# Nanobody substitutions against a Galleriinae fatty acid-binding protein

The target was fatty acid-binding protein, heart-like isoform X1, from Galleriinae. The site spanned a helical segment and neighboring strands and loops, with aromatic side chains lying among charged ones.

Target sequence: MEEFLGKKYMMTYEENLAEYLSFLGINKSSQSFFIRVEMVFSLHRASNGSYFFKASSQFGDYELSFKPGEEFDDFDFDFRKGRCVITIDGHTMTMIQRSGNGKISKSVMEYYPDKLIVTTTALGFKKIVKRQYTVVQ

The binder was a 118-residue nanobody (VHH), numbered sequentially along its chain.

Starting sequence: QVQLVESGGGLVQPGGSLRLSCAASGFTFSSFSMNWYRQVPGQGLEWVTSISTTGFILYADSVKGRFTVSRDNPKSTVSLQMNSLKPEDTGVYYCMALKLGKKIEYHWGQGTQVTVSS

Backbone model:
């Protein structure tokens, strides 16, 4: 993961994302907000050895800290509290999320020098969600 | 103590105008993005508009061109000018203050009713 630290990523492609957000119970107006906000994120390592994501937008910066293999609290797109765990294997992160409404999702994040590919599946959801992020700056 | 108070709601005919105001106290207003949401009967909360700390603005497609958001940091207020109102705009309007960072801080107002009806 070390070679990907500090790289800035912006989503440039998505497939089935709107249907997935609806499956999670997120209304269309809130979905529209997140699609139109220009979010750039990067991965960092803290001095204590944990990781954090930094997500930057026109509305400010958000940080999400985690230690691989340890559960932590996170928020859904509509600020509902959830539980997450992230594991790392080579250039791949796997995130398991349980939302406050009981939905369970798995996201596989594959890091490349010029892009990041995220594939998401969820229990009870029939489609595969794909997001591709391009390295910016 | 943190407080957000909406005002300016009421009953208006279709095509009319209203101006909502949200007065903030108990926090550093200039450090928060300000947001308007509405609750339509039988539906969840719907995002309407957001204005960042630097004045960047987004509108929901359903209100773009009809609504104008503004903020006045010295007075700790955010306002929503609503023109060309439609029955579909009926709902309870809430302002919400959001500060991002290492942890999310947010505060909700109590809401003001807007009714667009003939």
């Amino acid at each position: 993961m070390e070679e990907f630290l500090g790289k800035k990523y912006m989503m440039t492609y998505e497939e089935n994302l709107a249907e997935y957000l609806s499956f999670l119970g997120i209304n269309k107006s809130s979905q529209s907000f997140f699609i139109r906000v220009e979010m750039v994120f990067s991965l960092h390592r803290a001095s204590n050895g944990s990781y954090f994501f930094k997500a930057s937008s026109q509305f400010g910066d958000y940080e999400l800290s985690f230690k691989p293999g340890e559960e932590f609290d996170d928020f859904d797109f509509d600020f509902r509290k959830g539980r997450c765990v992230i594991t790392i294997d080579g250039h791949t992160m796997t995130m398991i999320q349980r939302s406050g409404n009981g939905k369970i999702s798995k996201s596989v994040m594959e890091y490349y020098p010029d892009k990041l590919i995220v594939t998401t599946t969820a229990l009870g959801f029939k489609k595969i969600v794909k997001r591709q992020y391009t390295v910016v700056q | 103590q943190v407080q957000l108070v909406e005002s300016g709601g009421g009953l208006v005919q279709p095509g009319g105008s209203l101006r909502l105001s949200c007065a903030a106290s108990g926090f550093t207003f200039s450090s928060f993005s300000m947001n308007w949401y509405r609750q339509v009967p039988g539906q969840g909360l719907e995002w309407v508009t957001s204005i960042s700390t630097t004045g960047f603005i987004l509108y929901a497609d359903s209100v773009k061109g009809r609504f104008t958001v503004s903020r006045d940091n010295p007075k700790s207020t955010v306002s929503l000018q609503m023109n060309s109102l439609k029955p579909e705009d009926t709902g309870v309007y809430y302002c919400m203050a959001l500060k991002l960072g290492k942890k999310i801080e947010y505060h909700w107002g109590q809401g003001t009713q807007v009714t667009v009806s003939s």

In the starting model, the binder's framework met the target's helical segment, CDR2 surrounded target F59, and CDR3 ran along target G60 to E63 and reached F75 and F79. All structures and outcomes were computed by prediction, and none was measured. Each trial was compared with the parent sequence, meaning the best design up to that point.

1. The first variant modeled was Y59L/Y106I, and it appeared to enhance binding. Binder position 59 in CDR2 kept its backbone hydrogen bond to target R36. In CDR3, Y106 had made no steady contact, whereas I106 rested against target F79. This new hydrophobic contact was a plausible cause, although neither substitution was tested alone. Both were carried forward.

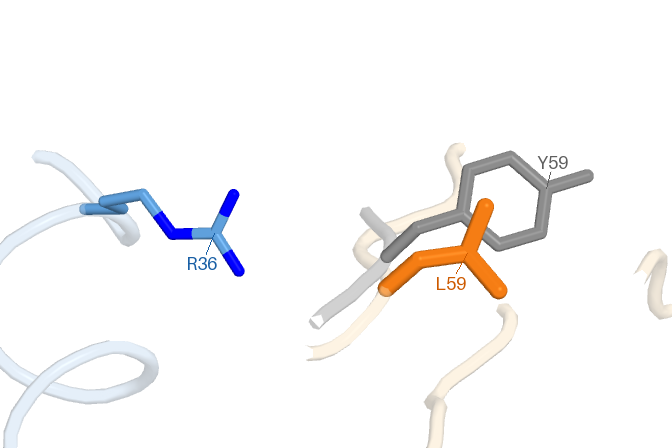
Y59L near target R36, with the old side chain in gray, the new one in orange and target residues in blue. Here and below, any dashes link polar atoms that lie close in one sampled model; the description keeps to bonds found in a majority of the models.

2. According to the structural model, G101T greatly decreased binding. The backbone of G101 in CDR3 had hydrogen-bonded to the backbones of target D61 and E63, and threonine kept only the link to D61. Glycine adopts conformations that are difficult for other residues, and this pairing may have needed one.

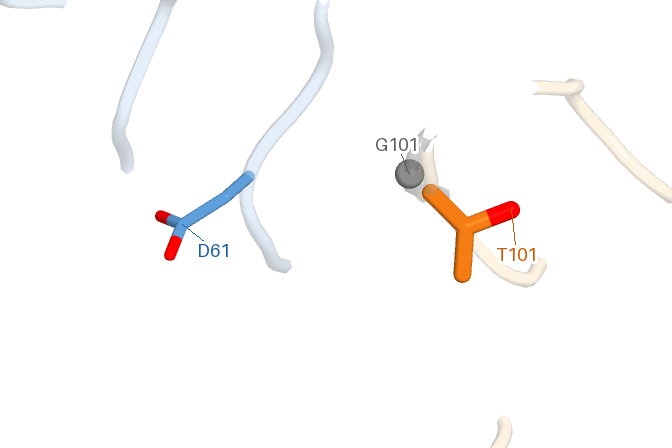
G101T beside target D61.

3. The I51V/S52D change was predicted to hurt binding severely. In CDR2, I51 had only grazed target F59, while S52 lay against it. The variant could not be placed reliably on the target, so its contacts were unknown. Burying a charged aspartate beside the ring may have been costly, but its effect could not be separated from that of I51V.

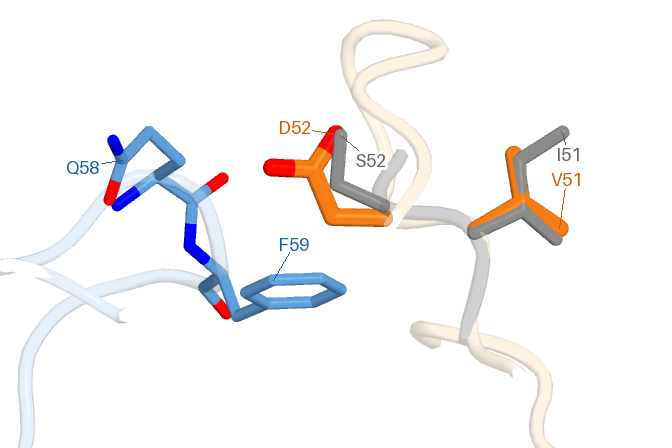
I51V/S52D laid onto the parent's pose, with target Q58 and F59.

4. In terms of predicted binding, S50H made the binder far inferior to the parent sequence. S50 in CDR2 had also touched target F59, and with histidine no dependable binding arrangement emerged. The imidazole ring was probably too bulky for a space that suited serine.

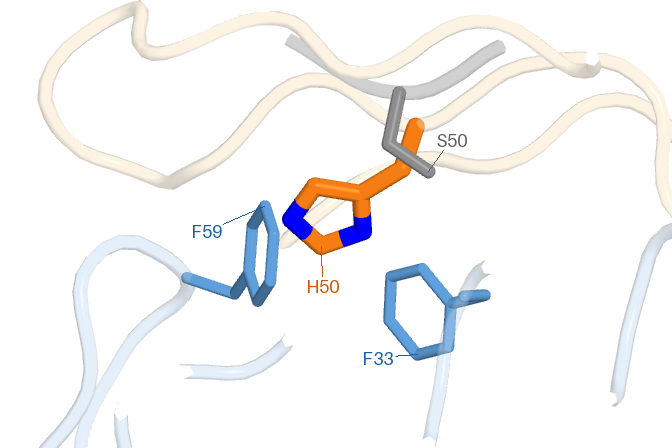
S50H with target F33 and F59.

5. For this binder, F56L strongly hindered modeled binding. F56 in CDR2 had lain against target Q58 and F59, and the leucine variant's position on the target was uncertain. Leucine is hydrophobic but lacks a flat aromatic face, which may have been needed to cover this loop.

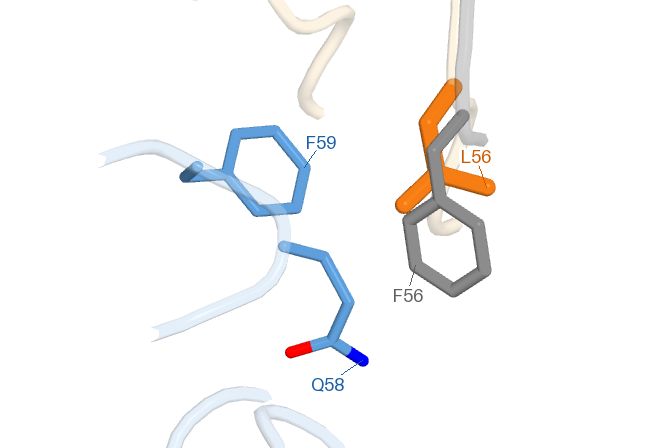
F56L with target Q58 and F59.

6. When G101Y was modeled, it appeared to impair binding severely. Tyrosine kept the backbone bond to target D61 and lost the one to E63. Nearby, binder K102 gained backbone bonds to both, and binder L100 reached target F59. CDR3 seemed to have shifted to accommodate the side chain, and the added contacts evidently did not compensate.

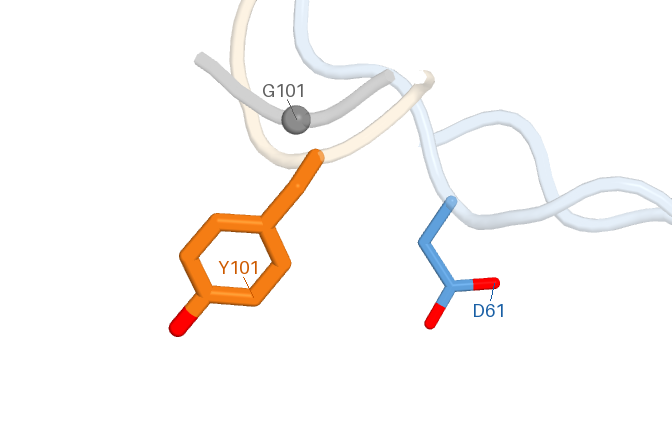
G101Y beside target D61.

7. According to the model, G101W sharply decreased binding. Position 101 again held target D61 and released E63, while binder K102 bonded to the E63 backbone and binder L100 met target F59. Similar losses with small threonine and large aromatics suggested that the problem lay in replacing glycine at all.

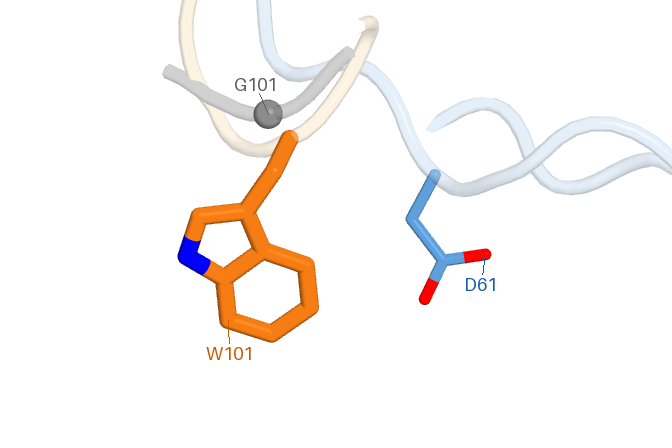
G101W beside target D61.

8. The S52V/L100R change was predicted to hurt binding badly. Binder S52 had contacted target F59, and L100 in CDR3 had contacted target G60, but the variant gave no trustworthy complex. Valine may have crowded F59, or the long, charged arginine may have fitted poorly. The trial could not distinguish these explanations.

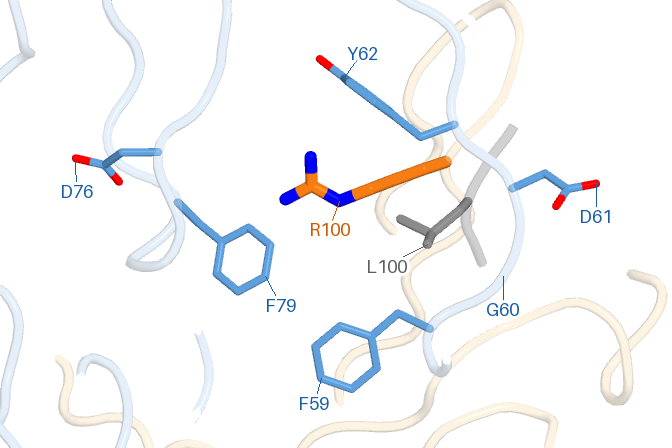
L100R with target F59, G60, D61, Y62, D76 and F79.

9. In computed binding, L58M made the binder superior to the parent sequence. In the parent, L58 in CDR2 touched target F33 and F59. Methionine kept those contacts and also reached R36 and V37 on the helix. Its longer, flexible side chain probably filled the space between helix and loop more fully. L58M was carried forward.

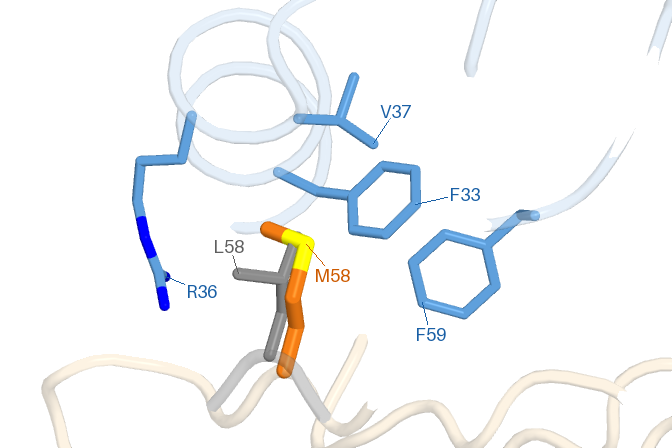
L58M with target F33, R36, V37 and F59.

10. For this binder, L100H greatly hindered predicted binding. L100 had rested on target G60, whereas histidine contacted target F59 and D61 and hydrogen-bonded to the F59 backbone. The new bond may not have repaid the cost of partly burying a polar ring in place of leucine.

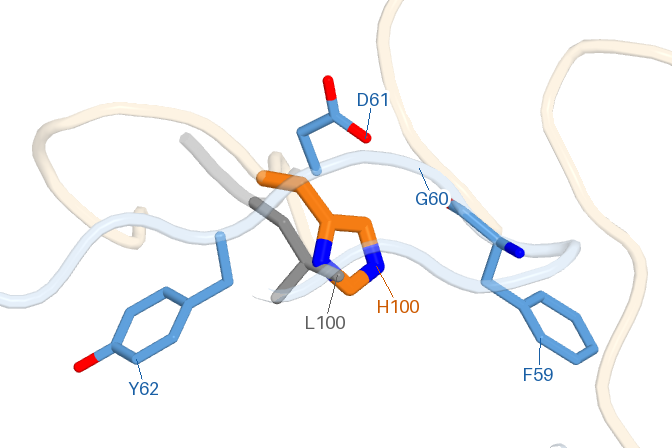
L100H with target F59, G60, D61 and Y62.

11. The variant modeled here was L59Y/I104P, and it appeared to impair binding heavily. The restored Y59 kept the backbone bond to target R36, and P104 in CDR3 touched target Y62 and F75 as isoleucine had, so the contacts did not explain the loss. Proline may have strained the loop, although the reversion could also have contributed.

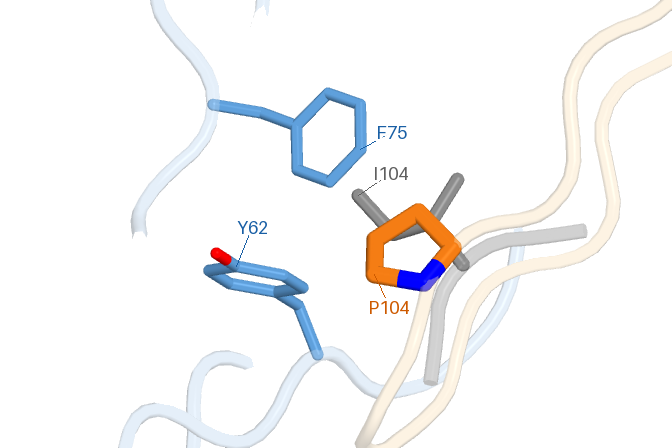
I104P with target Y62 and F75.

12. According to the structural model, I104L increased binding. In the parent, I104 contacted target Y62 and F75. Leucine kept both and extended to F79, while binder L100 gained contact with target F59. Moving the side-chain branch farther from the backbone apparently gave a better fit to this aromatic cluster. I104L was carried forward.

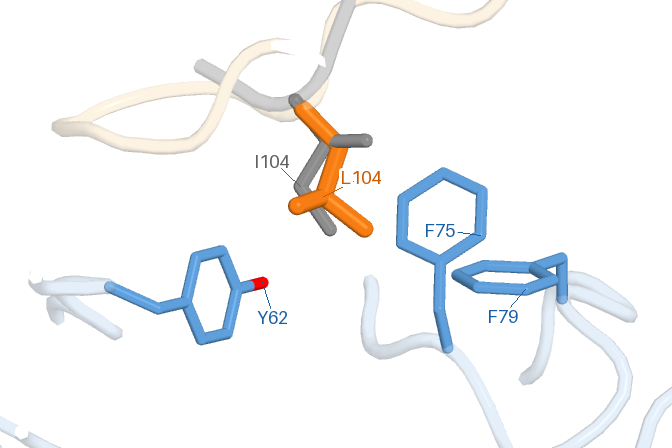
I104L with target Y62, F75 and F79.

13. The F56W change was predicted to hurt binding. Tryptophan covered target Q58 and F59 as phenylalanine had, but binder L104 lost contact with target F79. The larger ring may have nudged the binder enough to loosen the fit of CDR3.

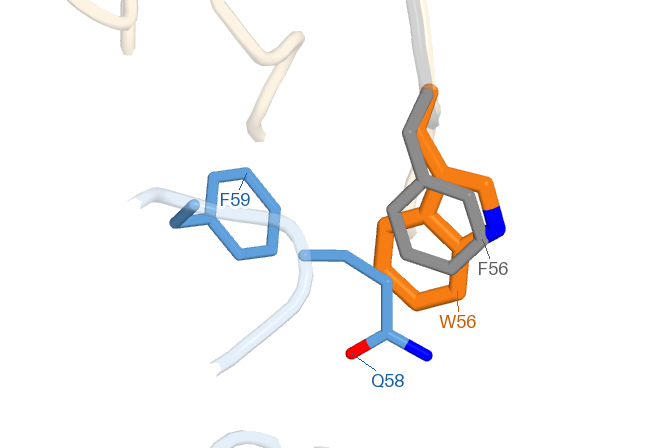
F56W with target Q58 and F59.

14. In terms of modeled binding, L100E left the binder far inferior to the parent sequence. L100 had touched target F59 and G60. Glutamate kept G60, left F59, met D61 and Y62, and hydrogen-bonded to the D61 backbone. As with histidine, a polar group seemed a poor replacement for leucine, and a negative charge near acidic D61 may have added to the cost.

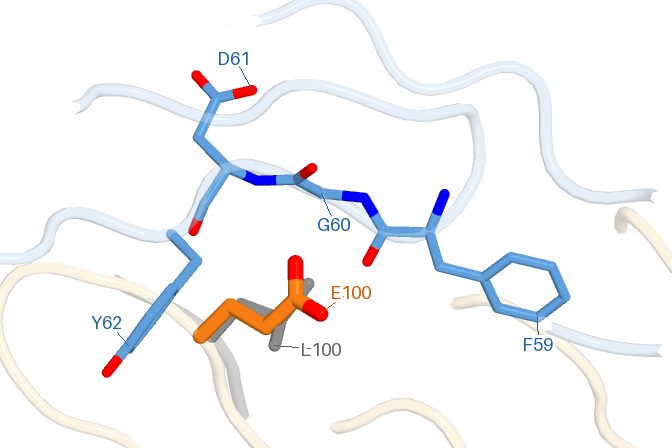
L100E with target F59, G60, D61 and Y62.

15. For this binder, F32Y was predicted to be roughly binding-neutral. Neither residue at this CDR1 position made steady contact with the target, so the added hydroxyl probably had little to act on. Binder K102 lost its contact with target E63 at no clear cost. The parent sequence was kept.

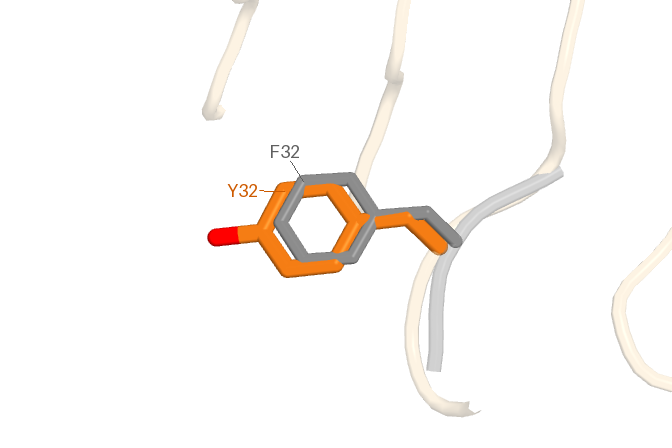
F32Y, with no target residue close enough to be drawn.

16. When G101L was modeled, it appeared to impair binding severely. Leucine lost glycine's backbone bonds to target D61 and E63 and only brushed D61. Binder L100 also came away from target F59 and G60, and binder K102 from target E63. This again suggested that the loop needed glycine to lie closely along the strand.

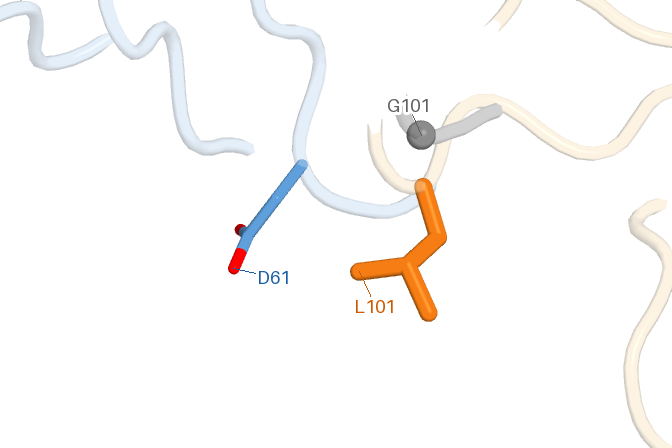
G101L beside target D61.

The best design overall carried L58M/Y59L/I104L/Y106I. It was predicted to bind far better than the starting sequence, and its interface was modeled with confidence.

Final sequence: QVQLVESGGGLVQPGGSLRLSCAASGFTFSSFSMNWYRQVPGQGLEWVTSISTTGFIMLADSVKGRFTVSRDNPKSTVSLQMNSLKPEDTGVYYCMALKLGKKLEIHWGQGTQVTVSS

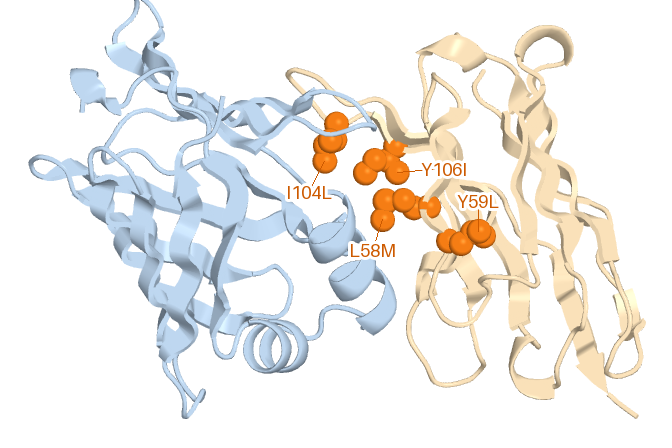
The final complex, with the target in pale blue, the binder in pale orange and the side chains that differ from the start as orange spheres.

Around target F59, the predictions favored a close-fitting CDR2, with small serines at binder positions 50 and 52, phenylalanine at 56 and a flexible methionine at 58 reaching the helix. Against target Y62, F75 and F79, they favored aliphatic CDR3 side chains, most clearly leucine at 104. Binder M96, L98 and I106 also met F79, though I106 was introduced only together with L59. Along target G60 to E63, they favored leucine at 100 and glycine at 101. Binder L45, W47 and D61 held the helical side, the last through a salt bridge to target R36, but were never varied.

The predictions argued against replacing binder G101, placing polar or charged residues at 100, adding bulk at 50, or using leucine or tryptophan at 56. Aspartate or valine at 52 and proline at 104 were also suspect, though each was seen only in a pair. Overall, the models favored modest reshaping of hydrophobic side chains that left the backbone pairing of CDR3 intact.